# Side-chain replacements in a minibinder against Ivy

A loop histidine, set just ahead of an aspartate, a cysteine and a short helical turn, marked the site examined here on the inhibitor of vertebrate lysozyme (Ivy) from unclassified Hyphomicrobiales. The starting binder had 65 residues, arranged as an N-terminal loop and two helices. All structures and changes in binding were computed by a model assessing predicted interfaces, and none was measured.

Target sequence: MMRLARSALTGIALCGLVAGGFATSASARAGAYLLDLIKTEPYRGAWTRMLAKEHDVPSWIKDFVVTGDGVNTPAHMVPVGVKAYTLATLCKAHDCADNMLYVIFAPDGSQAYARLVQAGKAPRLFGKPDVQVQSALSGAQ

Starting binder: VRRRFAGADPREREFLEAQERLSRRHAAELRRFARDPAATPERLEELERRIDEEHRRFREAFRAR

In silico complex, binder last:
């Protein structure tokens, strides 16, 4: 009888396996520190590309992957639309009240965006996030 | 045992813990707003501006200590 009906069920199962892969990766990322994430792929590449698109990145952000000199928190998942993104924070050691960076990664870890909040300055967006990601970064406060 | 704020000195830990409490209060306020039948986009923007202002005032007050 119709192999197409079984192909549809097989297709759903394969999509489920791919979605399960994402869910597993997202779950494994929960609780990891920002430094640990950005030392591994795909987060290292995403972090590097995000910063390369920006001018005048503060050294405490730019050098963090090498120095580890900063305060960072365990990552956690946040909704962006129907997807789960990974949120982590970094602030400047000894100056956290005046220098906060909220970092978010796409579900597959291939894209990074950030919101920099510094005393006396307007907030700054890194990585050209769309409005949904911008809203998620603003709500992370 | 997991450290919540890796690299934080005691003063920074105090700041970050107090900021988390403020953020939880604001999250609860936003959830209550989402249930309010009188909610409008304009009132949401007003609430968000107030939340941002409270965070700024909190940071300034903490820095002055």
């Amino acid at each position: 009888m119709m192999r197409l009906a079984r192909s549809a069920l097989t297709g759903i199962a394969l999509c489920g396996l791919v979605a399960g892969g994402f869910a597993t990766s997202a779950s494994a990322r929960a609780g990891a520190y920002l430094l640990d994430l950005i030392k591994t792929e795909p987060y290292r590449g995403a972090w590097t590309r995000m910063l390369a698109k920006e001018h005048d990145v503060p050294s405490w952000i730019k050098d963090f992957v090498v120095t580890g000199d900063g305060v960072n928190t365990p990552a956690h998942m946040v909704p962006v639309g129907v997807k789960a993104y990974t949120l982590a924070t970094l602030c400047k050691a000894h100056d956290c009240a005046d220098n906060m960076l909220y970092v978010i990664f796409a579900p597959d870890g291939s894209q990074a965006y950030a919101r920099l909040v510094q005393a006396g300055k307007a907030p700054r967006l890194f990585g050209k996030p769309d409005v949904q990601v911008q809203s998620a970064l603003s709500g992370a406060q | 045992v997991r450290r919540r704020f890796a690299g934080a000195d005691p003063r920074e830990r105090e700041f970050l813990e107090a900021q988390e409490r403020l953020s939880r209060r604001h999250a609860a306020e936003l959830r209550r707003f989402a249930r309010d039948p009188a909610a409008t986009p304009e009132r949401l923007e007003e609430l968000e501006r107030r939340i941002d202002e409270e965070h700024r005032r909190f940071r300034e007050a903490f820095r002055a200590r």

Initially, the binder's loop ran along target Y33 and V71 to P74. Its first helix met the histidine, H94, and nearby target residues, while its second reached target D98 and Q141. Each step modified the best design so far, called the current lead.

## Step 1: G to Q at position 7

With Q7 in its loop, the binder underperformed the starting design in silico. G7 had only grazed target G70 and V71, yet the variant could not be placed reliably. Glycine may have allowed a backbone shape less accessible to glutamine.

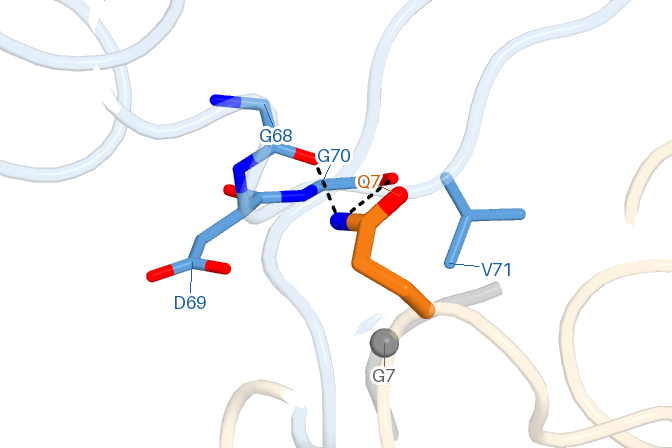
G to Q at position 7 near target G68, D69, G70 and V71, with the old side chain gray, the new one orange and target residues blue. Each close-up shows one of several predicted models, with close polar atoms joined by dashes; the text follows the consensus of the predictions, so the two can differ.

## Step 2: E to D at position 12

The D12 variant was expected to be a far stronger binder and became the current lead. In the first helix, E12 had rested against target H94 and C96 and hydrogen-bonded to the backbone of H94 and D95. D12 kept these contacts and also bonded to the C96 backbone. Being one methylene shorter, aspartate probably fitted its carboxylate more snugly into this turn. Elsewhere, binder D9 gained packing against target H94 and binder F15 against target M100, while binder E48 formed a salt bridge with target R3.

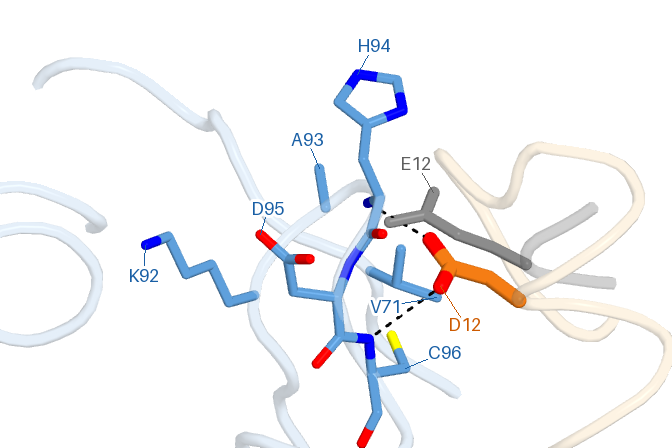
E to D at position 12, with target V71 and K92 to C96.

## Step 3: A to Y at position 27

Placing Y27 in the first helix made the design less likely to bind, by the model, and it was not retained. A27 had no lasting target contact, and the tyrosine merely brushed target T10, which did not explain the decline.

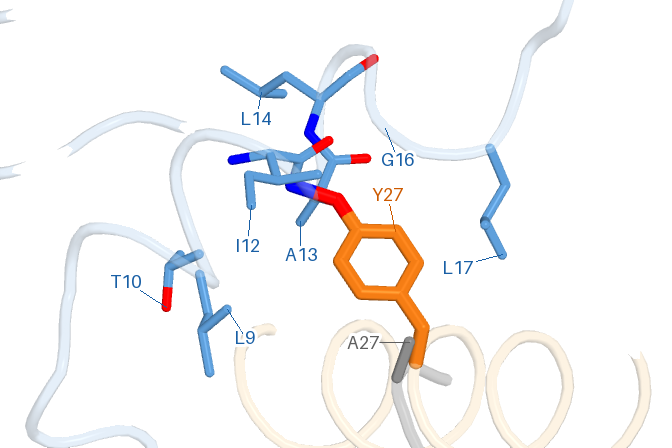
A to Y at position 27, with target residues including L9, T10 and A13.

## Step 4: D to Y at position 12, Q to F at 19, A to M at 34

Together, Y12, F19 and M34 were predicted to be severely damaging. No dependable binding arrangement emerged. In the current lead, Q19 had lightly touched target M100 and Y102, and A34 had no stable contact. Exchanging the backbone-bonding D12 for a bulky ring was therefore a plausible cause, though not an isolated one.

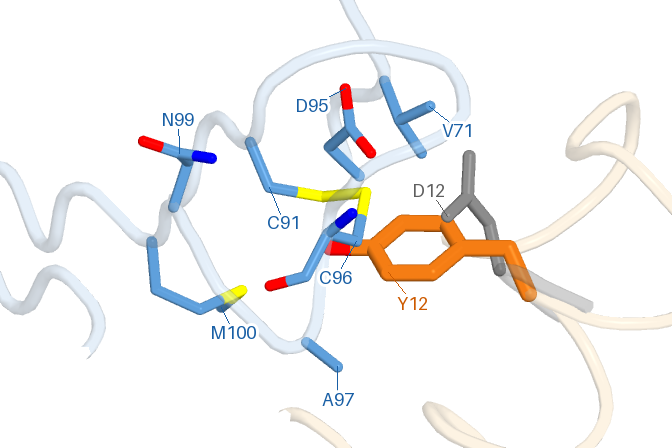
D to Y at position 12, overlaid on the earlier pose, with target residues including C91, D95 and C96.

## Step 5: A to G at position 6, F to L at 33, F to I at 62

The design bearing G6, L33 and I62 was inferior by the score. G6 lost the packing against target Y33 and the backbone bond to target N72 that A6 had made. I62 scarcely reached target A97, where F62 had rested, and binder position 33 remained unengaged. The binder also shifted and lost its salt bridge to target R3, leaving several possible causes.

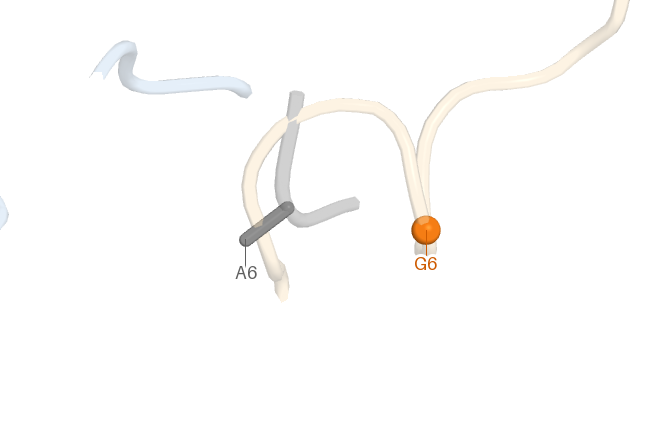
A to G at position 6, with the old binder overlaid on the new pose and no target residue near enough to draw.

## Step 6: F to I at position 5, A to L at 6, F to I at 15

A much weaker binder was expected from I5, L6 and I15. The two loop positions kept their contacts with target T73, Y33 and N72, but I15 met only target A97, whereas F15 had also covered C96 and M100. The binder moved, and D12 lost its bond to target D95. New contacts, including a salt bridge from binder D52 to target R115, did not compensate. The broad phenyl ring may have suited this patch better than a branched side chain.

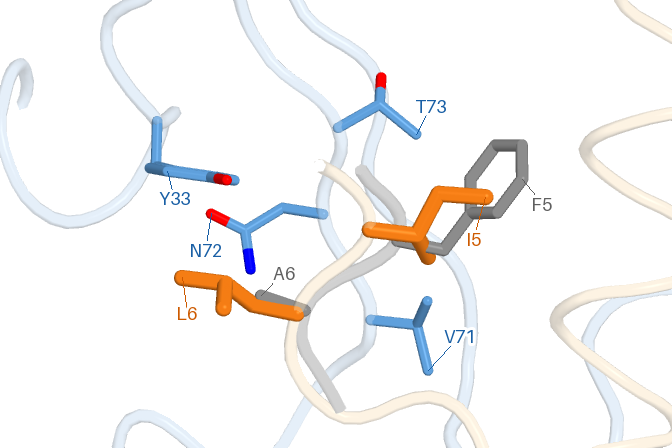
A to L at position 6 and F to I at 5, with target Y33, V71, N72 and T73.

## Step 7: A to L at position 8, L to S at 30, F to W at 33

The combination of L8, S30 and W33 underperformed badly in silico. L8 still lay against target V71, and W33, like F33, found no steady partner. L30 had packed against target L4, whereas the small, polar S30 only skimmed target S7. The binder shifted and lost loop contacts with target Y33 and T73, which may have contributed.

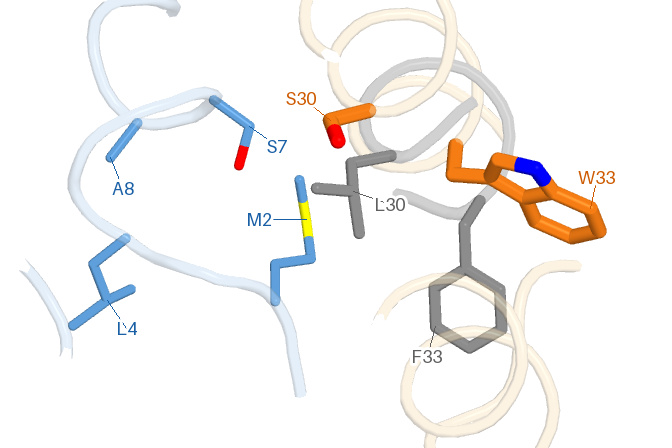
L to S at position 30 and F to W at 33, with target M2, L4, S7 and A8.

## Step 8: F to W at position 15, P to H at 41, F to L at 62

With W15, H41 and L62, the design was far less likely to bind, by the model. Its placement on the target became uncertain. Both phenylalanines had contacted target A97, while P41 had no regular partner. Crowding by the larger indole or reduced coverage by leucine could have been responsible.

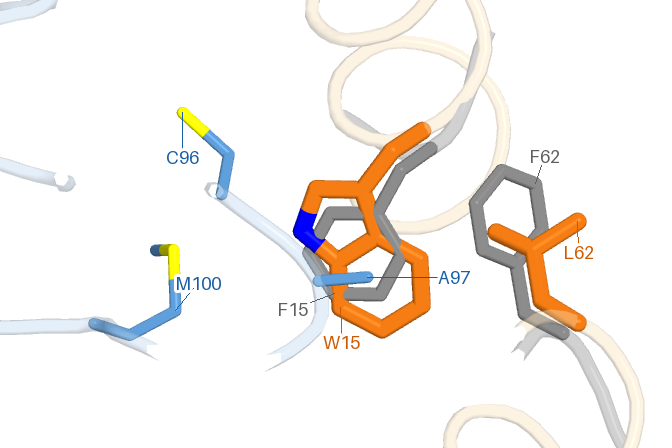
F to W at position 15 and F to L at 62, with target C96, A97 and M100.

## Step 9: F to I at position 5, E to D at 48, D to S at 52

Introducing I5, D48 and S52 was predicted to be damaging. Only glancing contacts remained in place of the packing against target T73, the salt bridge to target R3 and the hydrogen bond to target Q141, respectively. The smaller side chains may have lacked reach. As the binder shifted, its N-terminus engaged target T67, D69 and L35, but its loop lost bonds to Y33 and N72.

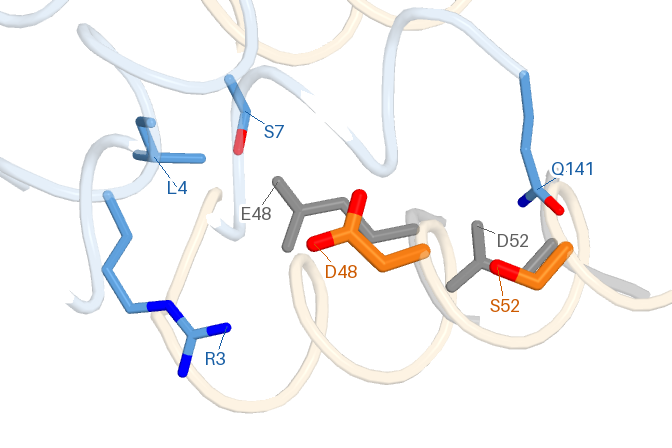
E to D at position 48 and D to S at 52, with target R3, L4, S7 and Q141.

## Step 10: R to L at position 4, D to G at 12, R to L at 59

The variant with L4, G12 and L59 was far inferior by the score. It yielded no trustworthy complex. Both arginines had been marginal at the interface, which pointed tentatively to position 12, where glycine offered no side chain to bond with the target backbone from H94 to C96.

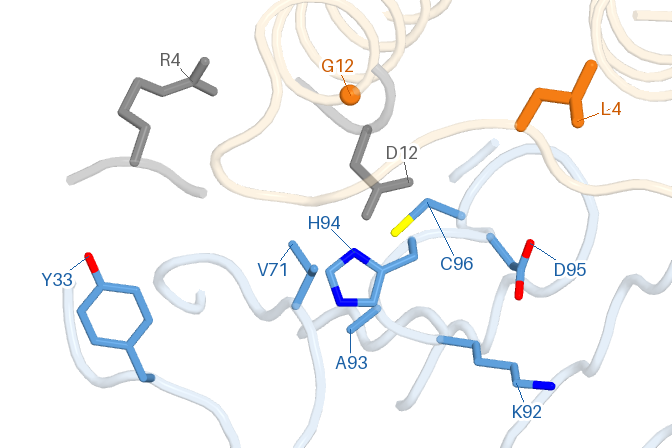
D to G at position 12 and R to L at 4, overlaid on the earlier pose, with target Y33, V71 and K92 to C96.

## Step 11: D to A at position 9, D to Q at 12, E to K at 45

A9, Q12 and K45 were expected to give a far weaker binder. The model could not settle on its position. D9 and D12 had both hydrogen-bonded to target H94, whereas E45 had no persistent contact. Alanine lacks a polar side chain and glutamine is longer than aspartate and uncharged, so either could have disrupted this region.

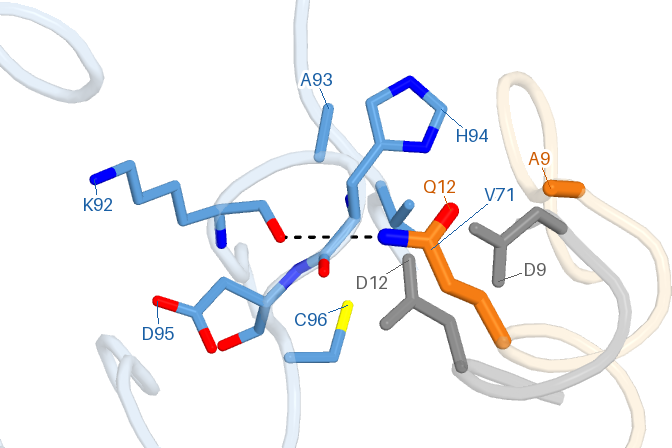
D to Q at position 12 and D to A at 9, with target V71 and K92 to C96.

## Step 12: H to R at position 26, A to Y at 27, E to V at 48

The design combining R26, Y27 and V48 greatly outperformed the current lead in silico and succeeded it. Neither H26 nor A27 had steadily touched the target. In the repositioned binder, R26 lay against target G139, and Y27 packed against target V78, A136, G139 and A140, hydrogen-bonding to the backbone of A136 and A140. V48 traded the salt bridge with target R3 for packing against target S135. Binder R4 engaged target Y33 and P74, and binder Q19 met target Y102, although A6 lost its hold on target Y33 and N72, and S23 its bond to target Q141.

Small target residues leave backbone accessible, which could suit tyrosine's flat ring and hydroxyl. Yet Y27 alone had underperformed in step 3, so any benefit apparently depended on one or both accompanying replacements.

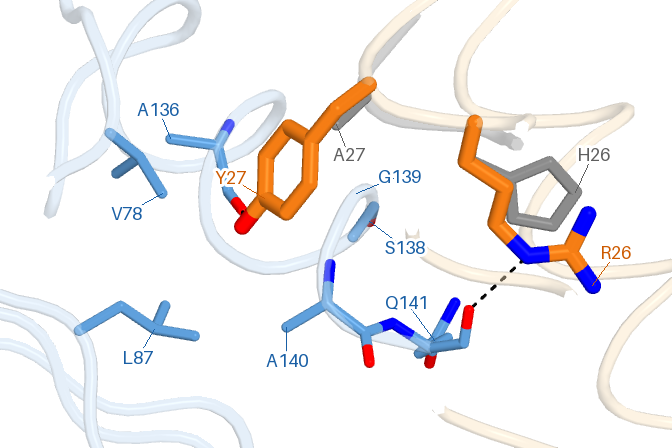
A to Y at position 27 and H to R at 26, with the old binder overlaid on the new pose beside target V78, L87, A136 and S138 to Q141.

## Step 13: Y to F at position 27, L to S at 30, R to M at 59

F27, S30 and M59 were jointly predicted to be highly damaging. F27, lacking the hydroxyl, kept none of the tyrosine's steady contacts, and S30 lost the leucine's packing against target S135. Position 59 moved from target V117 to A97, and binder Q19 and S23 also lost contacts. The hydroxyl may have held the ring in place, but the serine had also featured in the large decline of step 7.

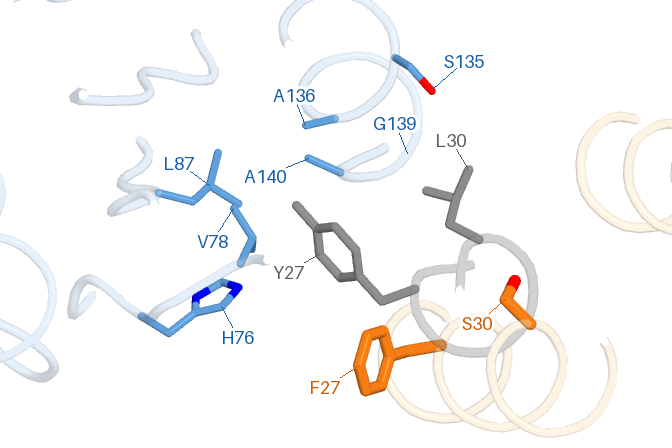
Y to F at position 27 and L to S at 30, with target residues including V78, S135, A136 and A140.

## Step 14: A to W at position 6, A to M at 8, H to L at 55

By the model, W6, M8 and L55 left the design much less likely to bind. L55 still touched target Q141 but could not reproduce the histidine's hydrogen bond to target Y102. M8 stayed against target V71, while W6 lost even the alanine's faint contacts. Binder R3 and R4 also released target Y33, so both loop bulk and the missing polar bond were possible causes.

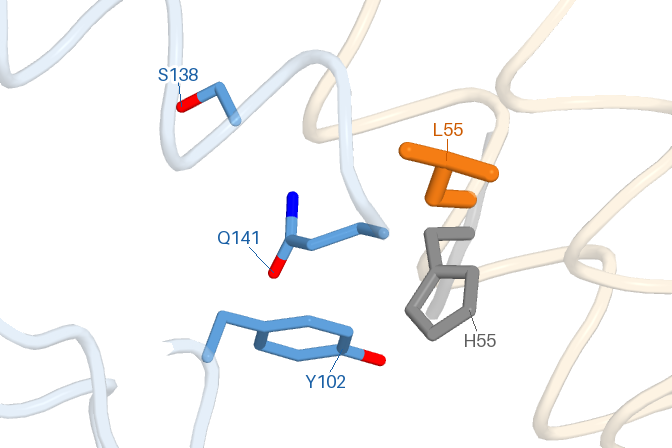
H to L at position 55, with target Y102, S138 and Q141.

## Step 15: R to K at position 3, A to Q at 8, L to E at 22

K3, Q8 and E22 were predicted to be tolerated, with no clear gain, and the current lead stood. Binder position 3 lost its backbone bond to target Y33, position 8 left target V71, and position 22 still barely reached target Q141. New packing of binder F5 and L44 against target P74 and Q132, respectively, may have offset the losses.

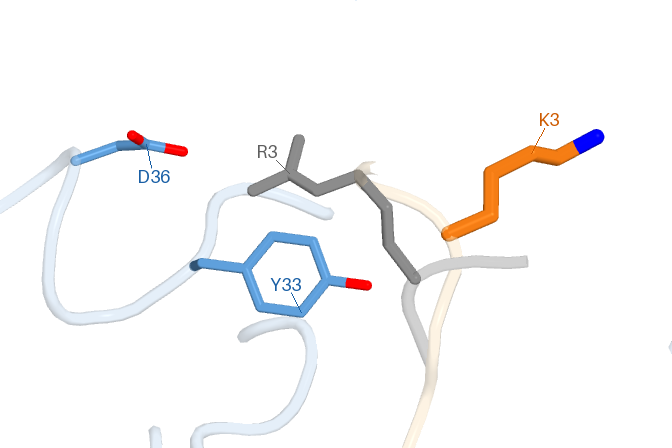
R to K at position 3, with target Y33 and D36.

## Step 16: R to Q at position 4

The Q4 variant was about level by the score and was not adopted. Packing against target P74 disappeared, but the backbone bond to target Y33 survived, consistent with its needing no particular side chain. Binder A6 regained its contacts with target Y33 and N72.

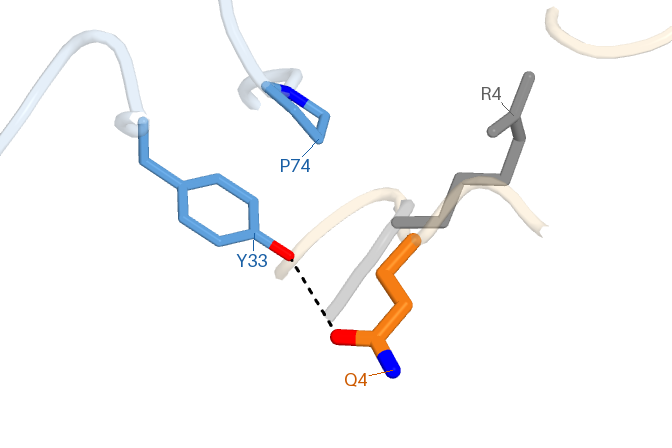
R to Q at position 4, with target Y33 and P74.

## Step 17: R to Q at position 59

With Q59, the binder performed much like the current lead in silico, so R59 was kept. The glutamine exchanged packing against target V117 for a hydrogen bond to the target backbone at A97. Binder S23 and Y27 gained contacts while L30 lost its own with target S135, suggesting a roughly even trade.

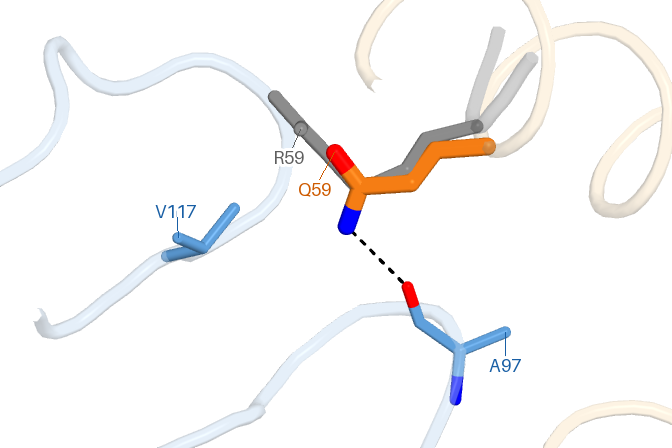
R to Q at position 59, with target A97 and V117.

## Step 18: F to Y at position 5, F to L at 15, R to N at 59

The design with Y5, L15 and N59 was expected to be a weaker binder. Y5 preserved packing against target T73. L15 met target C96 and A97 but no longer M100, and N59 left target V117 and only grazed A97. Binder Q19 also lost packing against target Y102 and Q141. Reduced reach at positions 15 and 59 was a reasonable, unproven explanation.

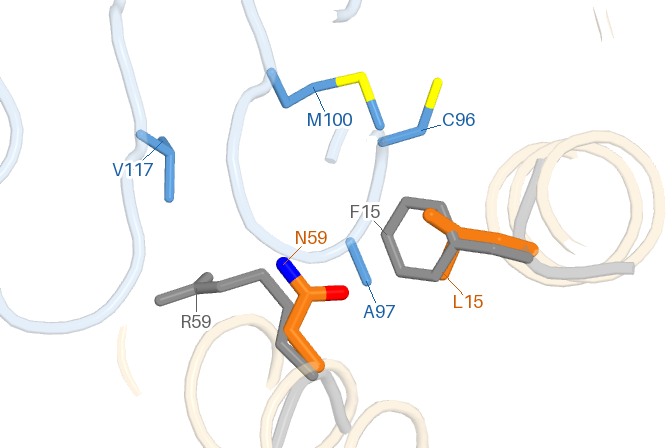
F to L at position 15 and R to N at 59, with target C96, A97, M100 and V117.

## The resulting design and the preferences of the site

The best design came from step 12 and carried E to D at position 12, H to R at 26, A to Y at 27 and E to V at 48. It was far superior to the start by the score, and its interface was predicted with confidence.

Final binder: VRRRFAGADPRDREFLEAQERLSRRRYAELRRFARDPAATPERLEELVRRIDEEHRRFREAFRAR

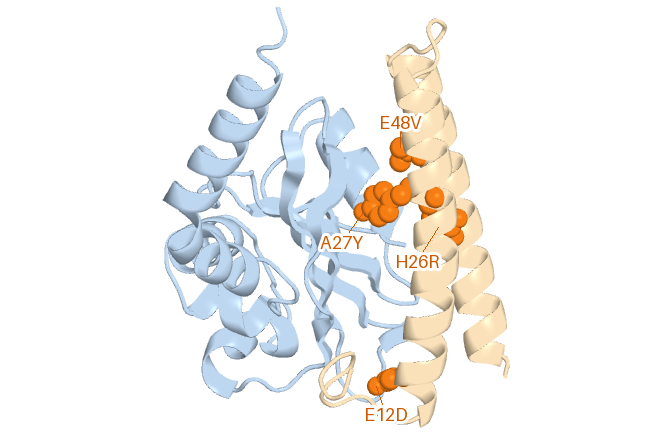
The final complex, with the target pale blue, the binder pale orange and side chains differing from the start as orange spheres.

The predictions favored a short carboxylate at binder position 12 against the target backbone at H94 and C96, supported by binder D9. Beside it, they favored hydrophobic cover of target C91, C96, A97 and M100 by binder F15, L16 and F62. Along target S135 to A140, they favored binder Y27 in combination with R26 and V48, with L30 retained. Polar binder residues completed the modelled interface: Q19 and H55 bonded to target Y102, while D52 and R63 paired with target R115 and D98.

Binder positions 4 and 59 each tolerated glutamine. The predictions disfavored glutamine in place of G7 and the addition of Y27 alone. On the less direct evidence of combined replacements, they also argued against removing the carboxylate at 12, resizing F15, placing serine at 30, or stripping the hydrogen-bonding groups from positions 27 and 55.